The target is a DUF3221 domain-containing protein from Halobacillus, possibly a single domain of it.

Target sequence: MLTLCLITGCTNAGPIKSFEGYFHTVEASNTLRIDCSSAVQENDPYDTDIGYMCKVEVTENTIIETEDGKKLNVNDLAELDVEKTNTPKGVKVDLAEEQDINTSSSSREGLKASKIVISN

Starting nanobody, numbered sequentially along the chain: QVQLQESGGGLVQAGGSLRLSCAASGSILSFFFVGWYRQAPGKEREFVAGISFIGRIKYADSVKGRFTISRDNAKNTVYLQMNSLKPEDTAVYYCAVQPPSVGGRNLKRVSDMDYWGQGTQVTVSS

Folding the sequences together gives this model.
């Protein structure tokens, strides 16, 4: 799909390979809820939306680590959720494949991570 | 399930101030998007202010510069500081919460909020 930028302030509405956000919780089936609002380029002309979540799957191939390189697993992330830390942790997510997260809510589900780096 | 309780309403003269509180039990407020809404007699419930779990804040245009939303995670409470009150601010004020969603949230759409408090009356006399 060809995305055409016609105006000043061009947005990147195409597929992305990585994004930064804030970790919320771990759901069942090793799925992470991550605020991806800074990466979503959806039109909101009335400024009514307060944020977007992405659901990111941790697979057997997913590398999880801290910024200083300490390896983690999904159970370690579950101890960092917002209910336990009272402060959302920043994360960077590298996706296993490029994904377009802008087109619909379903495009923000089923994302698979190759790497997750969580802030100290 | 989360239960919400508003307090701090009352009668105040125009130009005065009130501070509303929304205390939660059964879950922590930093887990949710939290909003304040109000309903005047004969009108539909409308958005006033909201705060996300990461601290992003939105206000209705009619209250910007006069109202301030804040959160105290230690007390599991969200506040609405209302300054420079006008008679048109008279309403029942409600707090409401919803879990974060992949689809985003239209804060002006009252039907998207999952849990509501009972409301507190604010009356501003001229």
């Amino acid at each position: 799909m060809l995305t055409l930028c016609l105006i000043t302030g061009c947005t990147n509405a195409g597929p992305i390979k990585s994004f930064e956000g804030y970790f919320h919780t771990v759901e069942a089936s090793n799925t992470l809820r991550i605020d991806c609002s800074s990466a979503v380029q959806e039109n909101d002309p009335y400024d009514t939306d307060i944020g977007y979540m992405c659901k990111v799957e941790v697979t057997e191939n997913t590398i999880i680590e801290t910024e200083d390189g300490k390896k983690l697993n999904v159970n370690d992330l579950a101890e960092l959720d917002v209910e336990k830390t009272n402060t959302p942790k920043g994360v960077k997510v590298d996706l296993a494949e490029e994904q377009d997260i802008n087109t619909s809510s379903s495009s923000r589900e089923g994302l698979k991570a190759s790497k997750i780096v969580i802030s100290n | 399930q989360v239960q919400l309780q508003e307090s701090g309403g009352g009668l105040v003269q125009a130009g005065g101030s009130l501070r509303l509180s929304c205390a939660a039990s059964g879950s922590i407020l930093s887990f949710f998007f939290v909003g304040w809404y109000r309903q005047a007699p004969g009108k539909e419930r409308e958005f006033v202010a909201g705060i996300s779990f990461i601290g992003r804040i939105k206000y209705a245009d009619s209250v910007k510069g006069r109202f301030t939303i804040s959160r105290d995670n230690a007390k599991n409470t969200v506040y609405l500081q209302m300054n420079s009150l006008k008679p048109e601010d008279t309403a029942v004020y409600y707090c409401a919460v919803q879990p974060p969603s992949v689809g985003g949230r239209n804060l002006k759409r009252v039907s998207d909020m999952d849990y509501w408090g009972q409301g507190t009356q604010v009356t501003v006399s001229s």

All structures here were computed, and every statement about binding rests on a prediction rather than a measurement.

The first mutant was F33Y/F53D/L107Q. Binder Phe33 and Leu107 had rested on target Ile50, and Phe53, in CDR2, on target His24, Asp35, Met53, Val82 and Pro88. Predicted binding was greatly reduced, so the starting design remained the template. No reliable pose emerged, but replacing an aromatic ring with a carboxylate beside target Asp35 plausibly cost packing and added repulsion.

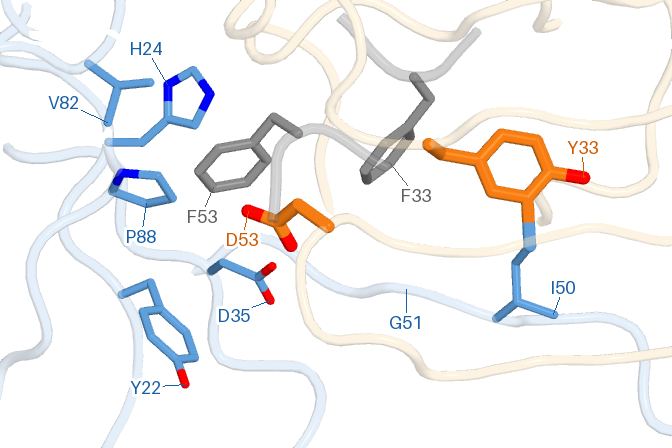
F53D and F33Y near target His24, Asp35 and Ile50, with old side chains in gray, new ones in orange and target residues in blue. The close-ups each come from a single predicted structure, whose polar contacts are dashed; the text follows the consensus of the predictions, so the two can differ.

V102T/N106S altered CDR3, where Val102 had packed against target Met53, Lys55, Ser105 and Glu109, and Asn106 against target Thr48. This mutant came out ahead in the prediction and became the template. Thr102 hydrogen-bonded to target Glu109 and the backbone of target Ser105, while Ser106 made little contact. A hydroxyl may have suited these polar surroundings, though neither mutation was tested alone.

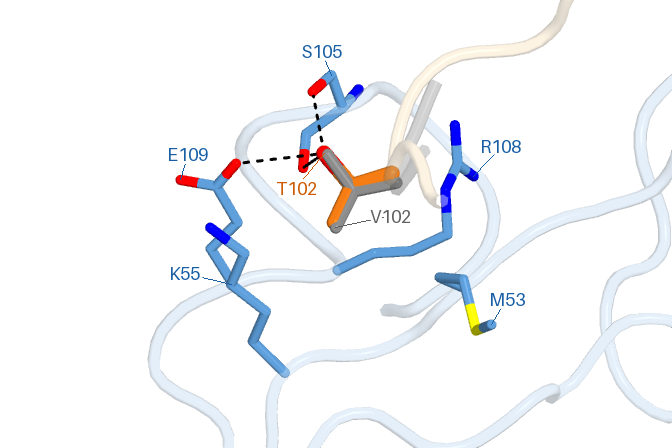
V102T among target Lys55, Ser105, Arg108 and Glu109.

Next came S27D/L29I/I54P/S106T. In CDR1, Ser27 had grazed target Glu83, and Leu29 had packed on target Val82 and Asn86. Ile54 had lain against target Tyr22 and Pro88, and Ser106 had brushed target Thr48 and Ile50. Predicted binding was essentially unchanged, and the template was kept. Ile29 reached target Thr87 and Pro88 but lost a backbone hydrogen bond to target His24, while Thr106 paired with the target backbone at Ile50 and Gly51. Gains and losses may have cancelled.

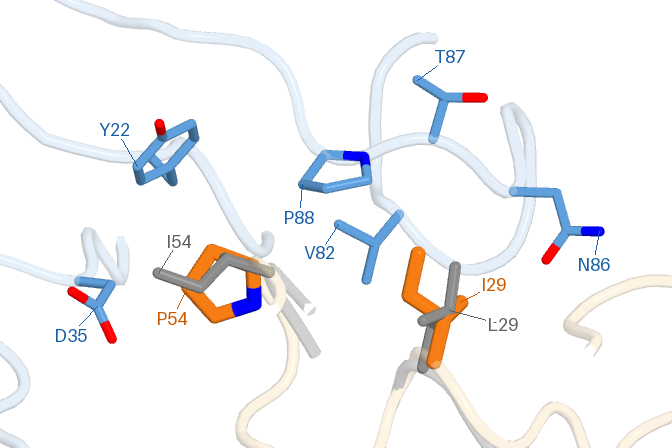
L29I and I54P with target Tyr22, Asp35, Val82 and Pro88.

L29F/F53H/S101R/G104L spanned all three CDRs. Leu29 and Phe53 had shared target Val82, Ser101 had bonded to the backbone of target Met53, and Gly104 had made only glancing contacts. The mutant was expected to be a much weaker binder and was dropped. His53 hydrogen-bonded to target Asp35, but it left target Tyr22, Met53, Val82 and Pro88, and Phe29 also left Val82. The new bond probably could not repay so much lost packing.

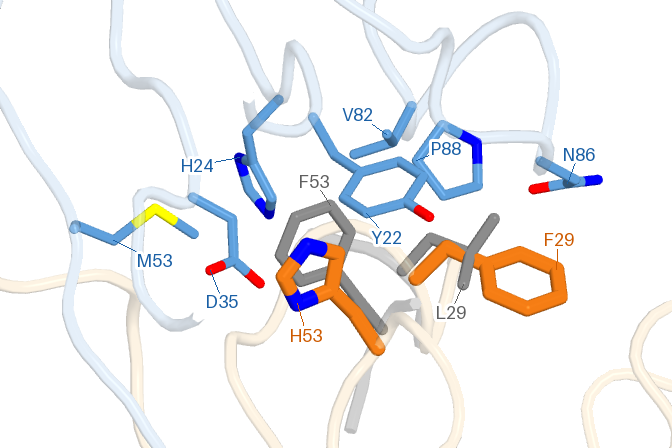
F53H and L29F beside target His24, Asp35, Val82 and Asn86.

In F31I/F53Q/R56G/G104L, the residues replaced were Phe53 with its broad packing, Arg56 with its salt bridge to target Asp35, and the lightly engaged Phe31 and Gly104. The combination was predicted to be very damaging, and the template stayed. No dependable pose was found to explain this, although each mutant so far that put a smaller polar residue at binder position 53 had fared badly.

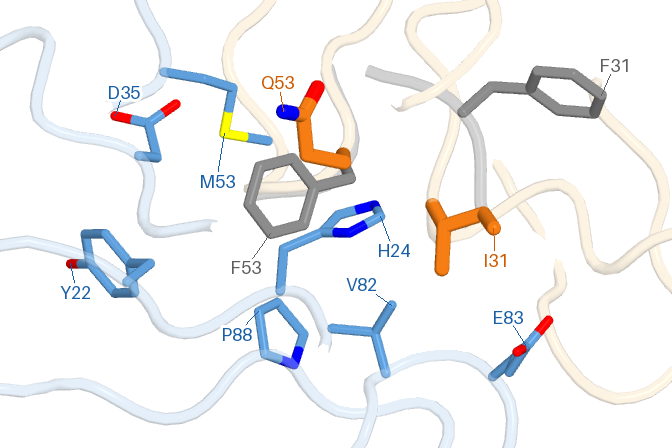
F53Q and F31I, laid onto the template's pose, near target Tyr22, His24, Asp35 and Val82.

G103Q/K108Y changed two CDR3 residues: Gly103 had skimmed target Gly51, Tyr52, Ser105 and Arg108, and binder Lys108 had no lasting contact. Predicted binding improved, and both mutations were carried forward. Gln103 hardly engaged, but Tyr108 packed on target Asp49, and binder Arg105 and Leu107 gained backbone hydrogen bonds to target Gly51 and Asp49, respectively. CDR3 seems to have settled better along this stretch of the target.

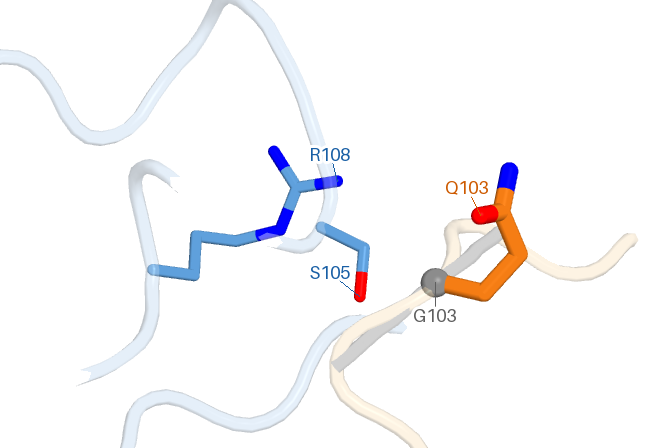
G103Q near target Ser105 and Arg108.

S30K/F53W/Q103G/L107S followed. Ser30 had touched target Glu83, Phe53 had covered the patch around target His24, Gln103 had contributed little, and Leu107 had held target Asp49. The mutant was predicted to bind better and took over as the template. Trp53 kept most of the old packing, added target Phe23 and hydrogen-bonded to target Asp35. Lys30 bonded to target His24 through its backbone, the restored Gly103 did likewise with target Met53 and Arg108, and Ser107 lay on target Thr48. Tryptophan may fit because it offers a hydrogen-bond donor without giving up aromatic surface, though the credit cannot be divided.

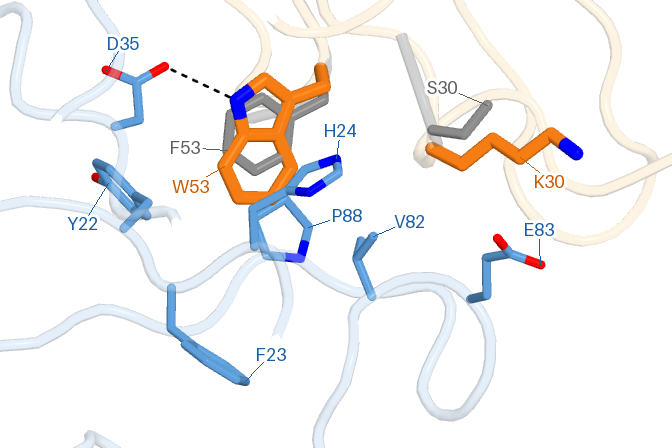
F53W and S30K with target Phe23, His24, Asp35 and Glu83.

P99G/S101T/G104R involved CDR3 residues with little hold on the target. Pro99 had no steady partner, Ser101 had grazed target Met53, and Gly104 had passed lightly over target residues including Ser105 and Arg108. These mutations were predicted to be advantageous and entered the template. The new residues scarcely touched the target either, but binder Pro100 now engaged target His24 and Arg33, and Phe32 reached target Tyr52. The benefit was perhaps indirect, arising from the shape of the loop.

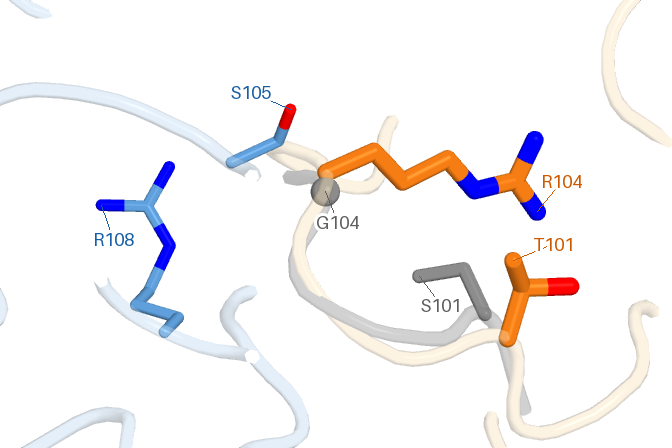
G104R and S101T near target Ser105 and Arg108.

K58M/Y108E replaced Lys58, which had bonded to the backbone of target Asp49, and Tyr108, which had packed on target Thr48 and Ile50 and bonded to the backbone of target Asp47 and Thr48. The mutant came out behind in the prediction and was set aside. Met58 merely packed on target Asp49, and Glu108 had no stable contact. Removing a positive charge and adding a negative one probably suited this acidic loop poorly.

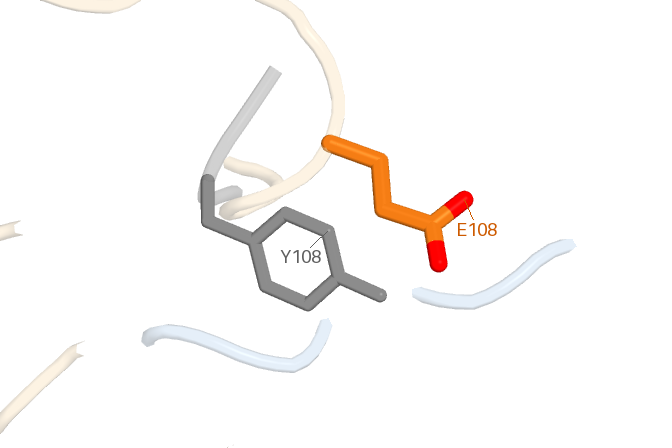
Y108E, with the old binder laid onto the new pose and no target residue close enough to be drawn.

The next mutant was F32T/P100E/Y108L. Phe32 had spanned target Ile50 through Met53, Pro100 had rested on target His24 and Arg33, and Tyr108 had gripped the loop around target Thr48. Predicted binding fell sharply, leaving the template in place. Thr32 retained only target Met53, Glu100 came close to target Glu27, and Leu108 kept its packing but lost the bond to target Asp47. Lost aromatic surface and charge repulsion were both likely contributors.

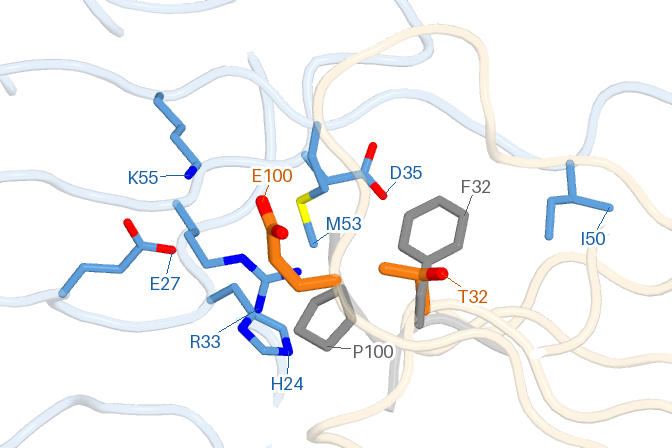
F32T and P100E near target Glu27, Arg33, Ile50 and Met53.

L29A/F32N changed two CDR1 side chains. Leu29 had by now packed on target Val82, Asn86, Thr87 and Pro88, and Phe32 on the target strand around Tyr52. The mutant was predicted to bind far worse and was discarded. Ala29 reached only target Val82, and Asn32 just brushed target Ile50 and Met53, suggesting that at least one of these sites needed hydrophobic bulk.

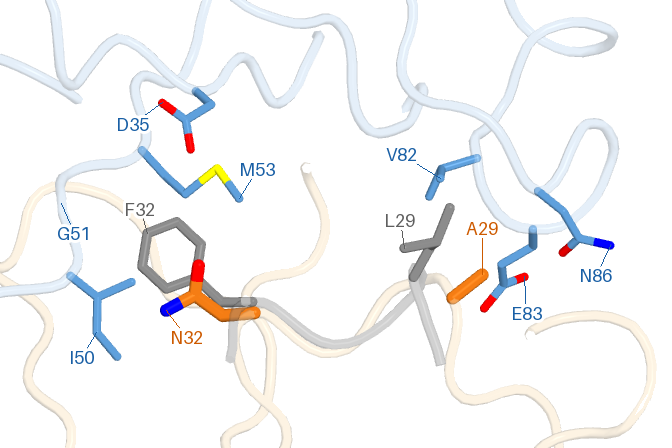
L29A and F32N with target Ile50, Met53, Val82 and Asn86.

In I54S/S107I, the outgoing Ile54 had packed on target Tyr22 and Asp35, and Ser107 on target Thr48. The prediction put this mutant far behind the template, which was retained. Ser54 kept only target Tyr22, Ile107 hardly touched the target, and binder Gly103 lost its backbone bond to target Met53. A new salt bridge from binder Arg56 to target Asp35 apparently did not compensate for the looser fit.

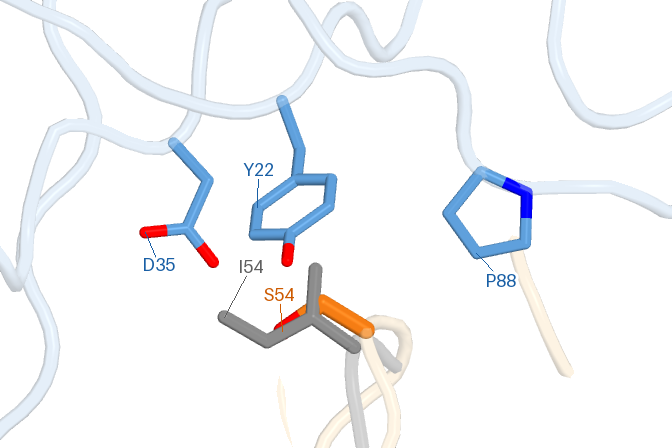
I54S beside target Tyr22, Asp35 and Pro88.

I54F/S106F placed aromatic rings at Ile54, the neighbor of target Tyr22, and at Ser106, which had paired with the target backbone at Ile50 and Gly51. A much weaker binder was expected, and neither mutation was kept. Phe106 preserved the pairing and packed more widely, but Phe54 left target Tyr22, Trp53 left target Phe23, and Thr102 lost its packing on target Met53 and Glu109. The added bulk may have displaced neighboring residues.

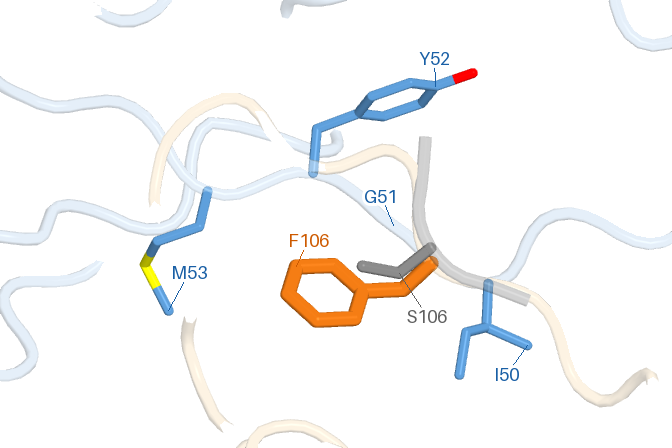
S106F against target Ile50, Gly51, Tyr52 and Met53.

T102V/S106N restored two starting residues. Thr102 had packed on target Arg33, Met53, Cys54, Lys55 and Glu109 and hydrogen-bonded to the last, while Ser106 had paired with the target backbone. The reversal was predicted to be tolerated, with no real change, so the template stood. Val102 kept the packing without the hydrogen bond, and Asn106 kept the pairing and added a bond to target Gly51. The earlier advantage of threonine and serine therefore seemed to depend on the surrounding sequence.

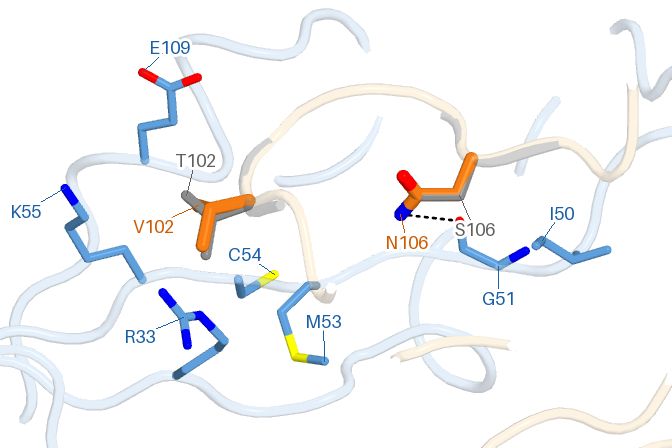
T102V and S106N with target Ile50, Gly51, Lys55 and Glu109.

T101S/R104G/S106P/S107G reworked CDR3. Thr101 and Arg104 had touched the target only lightly, Ser106 had bonded to target Ile50 and Gly51, and Ser107 had rested on target Thr48. Predicted binding was severely reduced, and the mutant was not pursued. Pro106, which has no backbone NH, lost the pairing, and Gly107 left target Thr48. Both losses could have loosened the loop, despite a new backbone bond from Gly104 to target Met53.

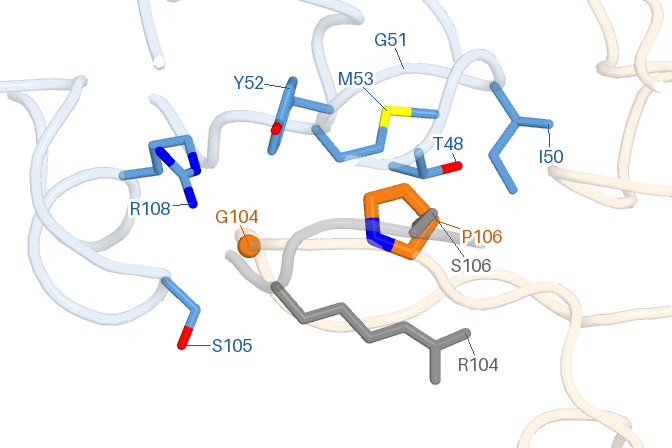
S106P and R104G near target Ile50, Gly51, Met53 and Arg108.

R105F/S106A/S107A covered binder Arg105, which had formed salt bridges with target Glu42 and Asp49 and a hydrogen bond with target Tyr52, along with the two serines lying against target Thr48 to Gly51. This was predicted to be highly damaging, so the template was unchanged. Phe105 packed on target Ile50 through Tyr52 but could form no salt bridges, and both alanines made only faint contact. The loss of charge pairing was a likely cause, together with the lost backbone bonds at binder position 106.

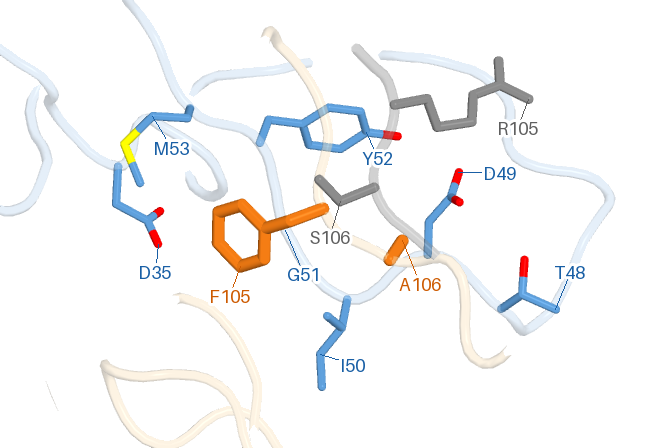
R105F and S106A, with the old binder laid onto the new pose, near target Asp49, Ile50, Gly51 and Tyr52.

In S27E/K30E/F32W/P100N, Ser27 and Lys30 had both lain against target Glu83, Phe32 against target Ile50 through Met53, and Pro100 against target His24 and Arg33. The mutant came out far behind in the prediction and was dropped. Both new glutamates sat near target Glu83, Trp32 left target Ile50 and Gly51, and Asn100 made little contact. Repulsion probably compounded the poorer packing.

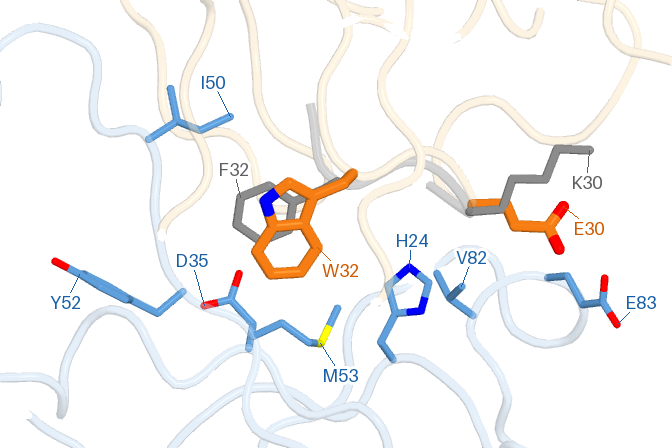
F32W and K30E near target Asp35, Tyr52, Met53 and Glu83.

The best design was the template established by P99G/S101T/G104R. It differed from the start by S30K/F53W/P99G/S101T/V102T/G104R/N106S/L107S/K108Y and was predicted to bind far better, with a confidently modelled interface.

Final sequence: QVQLQESGGGLVQAGGSLRLSCAASGSILKFFFVGWYRQAPGKEREFVAGISWIGRIKYADSVKGRFTISRDNAKNTVYLQMNSLKPEDTAVYYCAVQGPTTGRRSSYRVSDMDYWGQGTQVTVSS

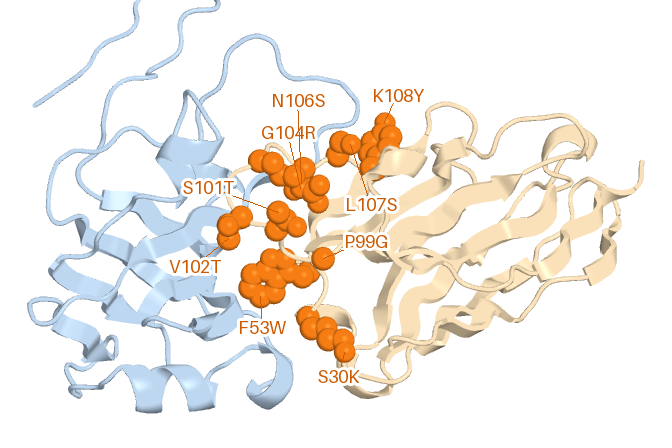
The final complex, with the target in pale blue, the binder in pale orange and side chains that differ from the start as orange spheres.

Because mutations were always combined, the preferences at single positions remained inferences. The predictions favored a large aromatic residue at binder position 53, best of all tryptophan, covering target Tyr22, Phe23, His24, Val82 and Pro88 and hydrogen-bonding to Asp35. Around it they favored medium-sized hydrophobic residues at binder positions 29 and 54, and Phe32 across target Ile50 to Met53.

In CDR3, they favored Pro100 against target His24 and Arg33, threonine or valine at 102, and Arg105 bridging target Glu42 and Asp49. Position 106 suited a small polar residue able to pair with the target backbone at Ile50 and Gly51, while Ser107 and Tyr108, with Lys58 from CDR2, held the target loop from Asp47 to Ile50.

The changes to avoid were those that accompanied poorer predicted binding: clustering acidic side chains near target Glu27, Asp35, Glu83 or the Asp47 loop, shrinking the binder's hydrophobic residues at 29, 32, 53 and 54, crowding positions 54 and 106 with aromatic rings, and breaking the backbone pairing with proline at 106.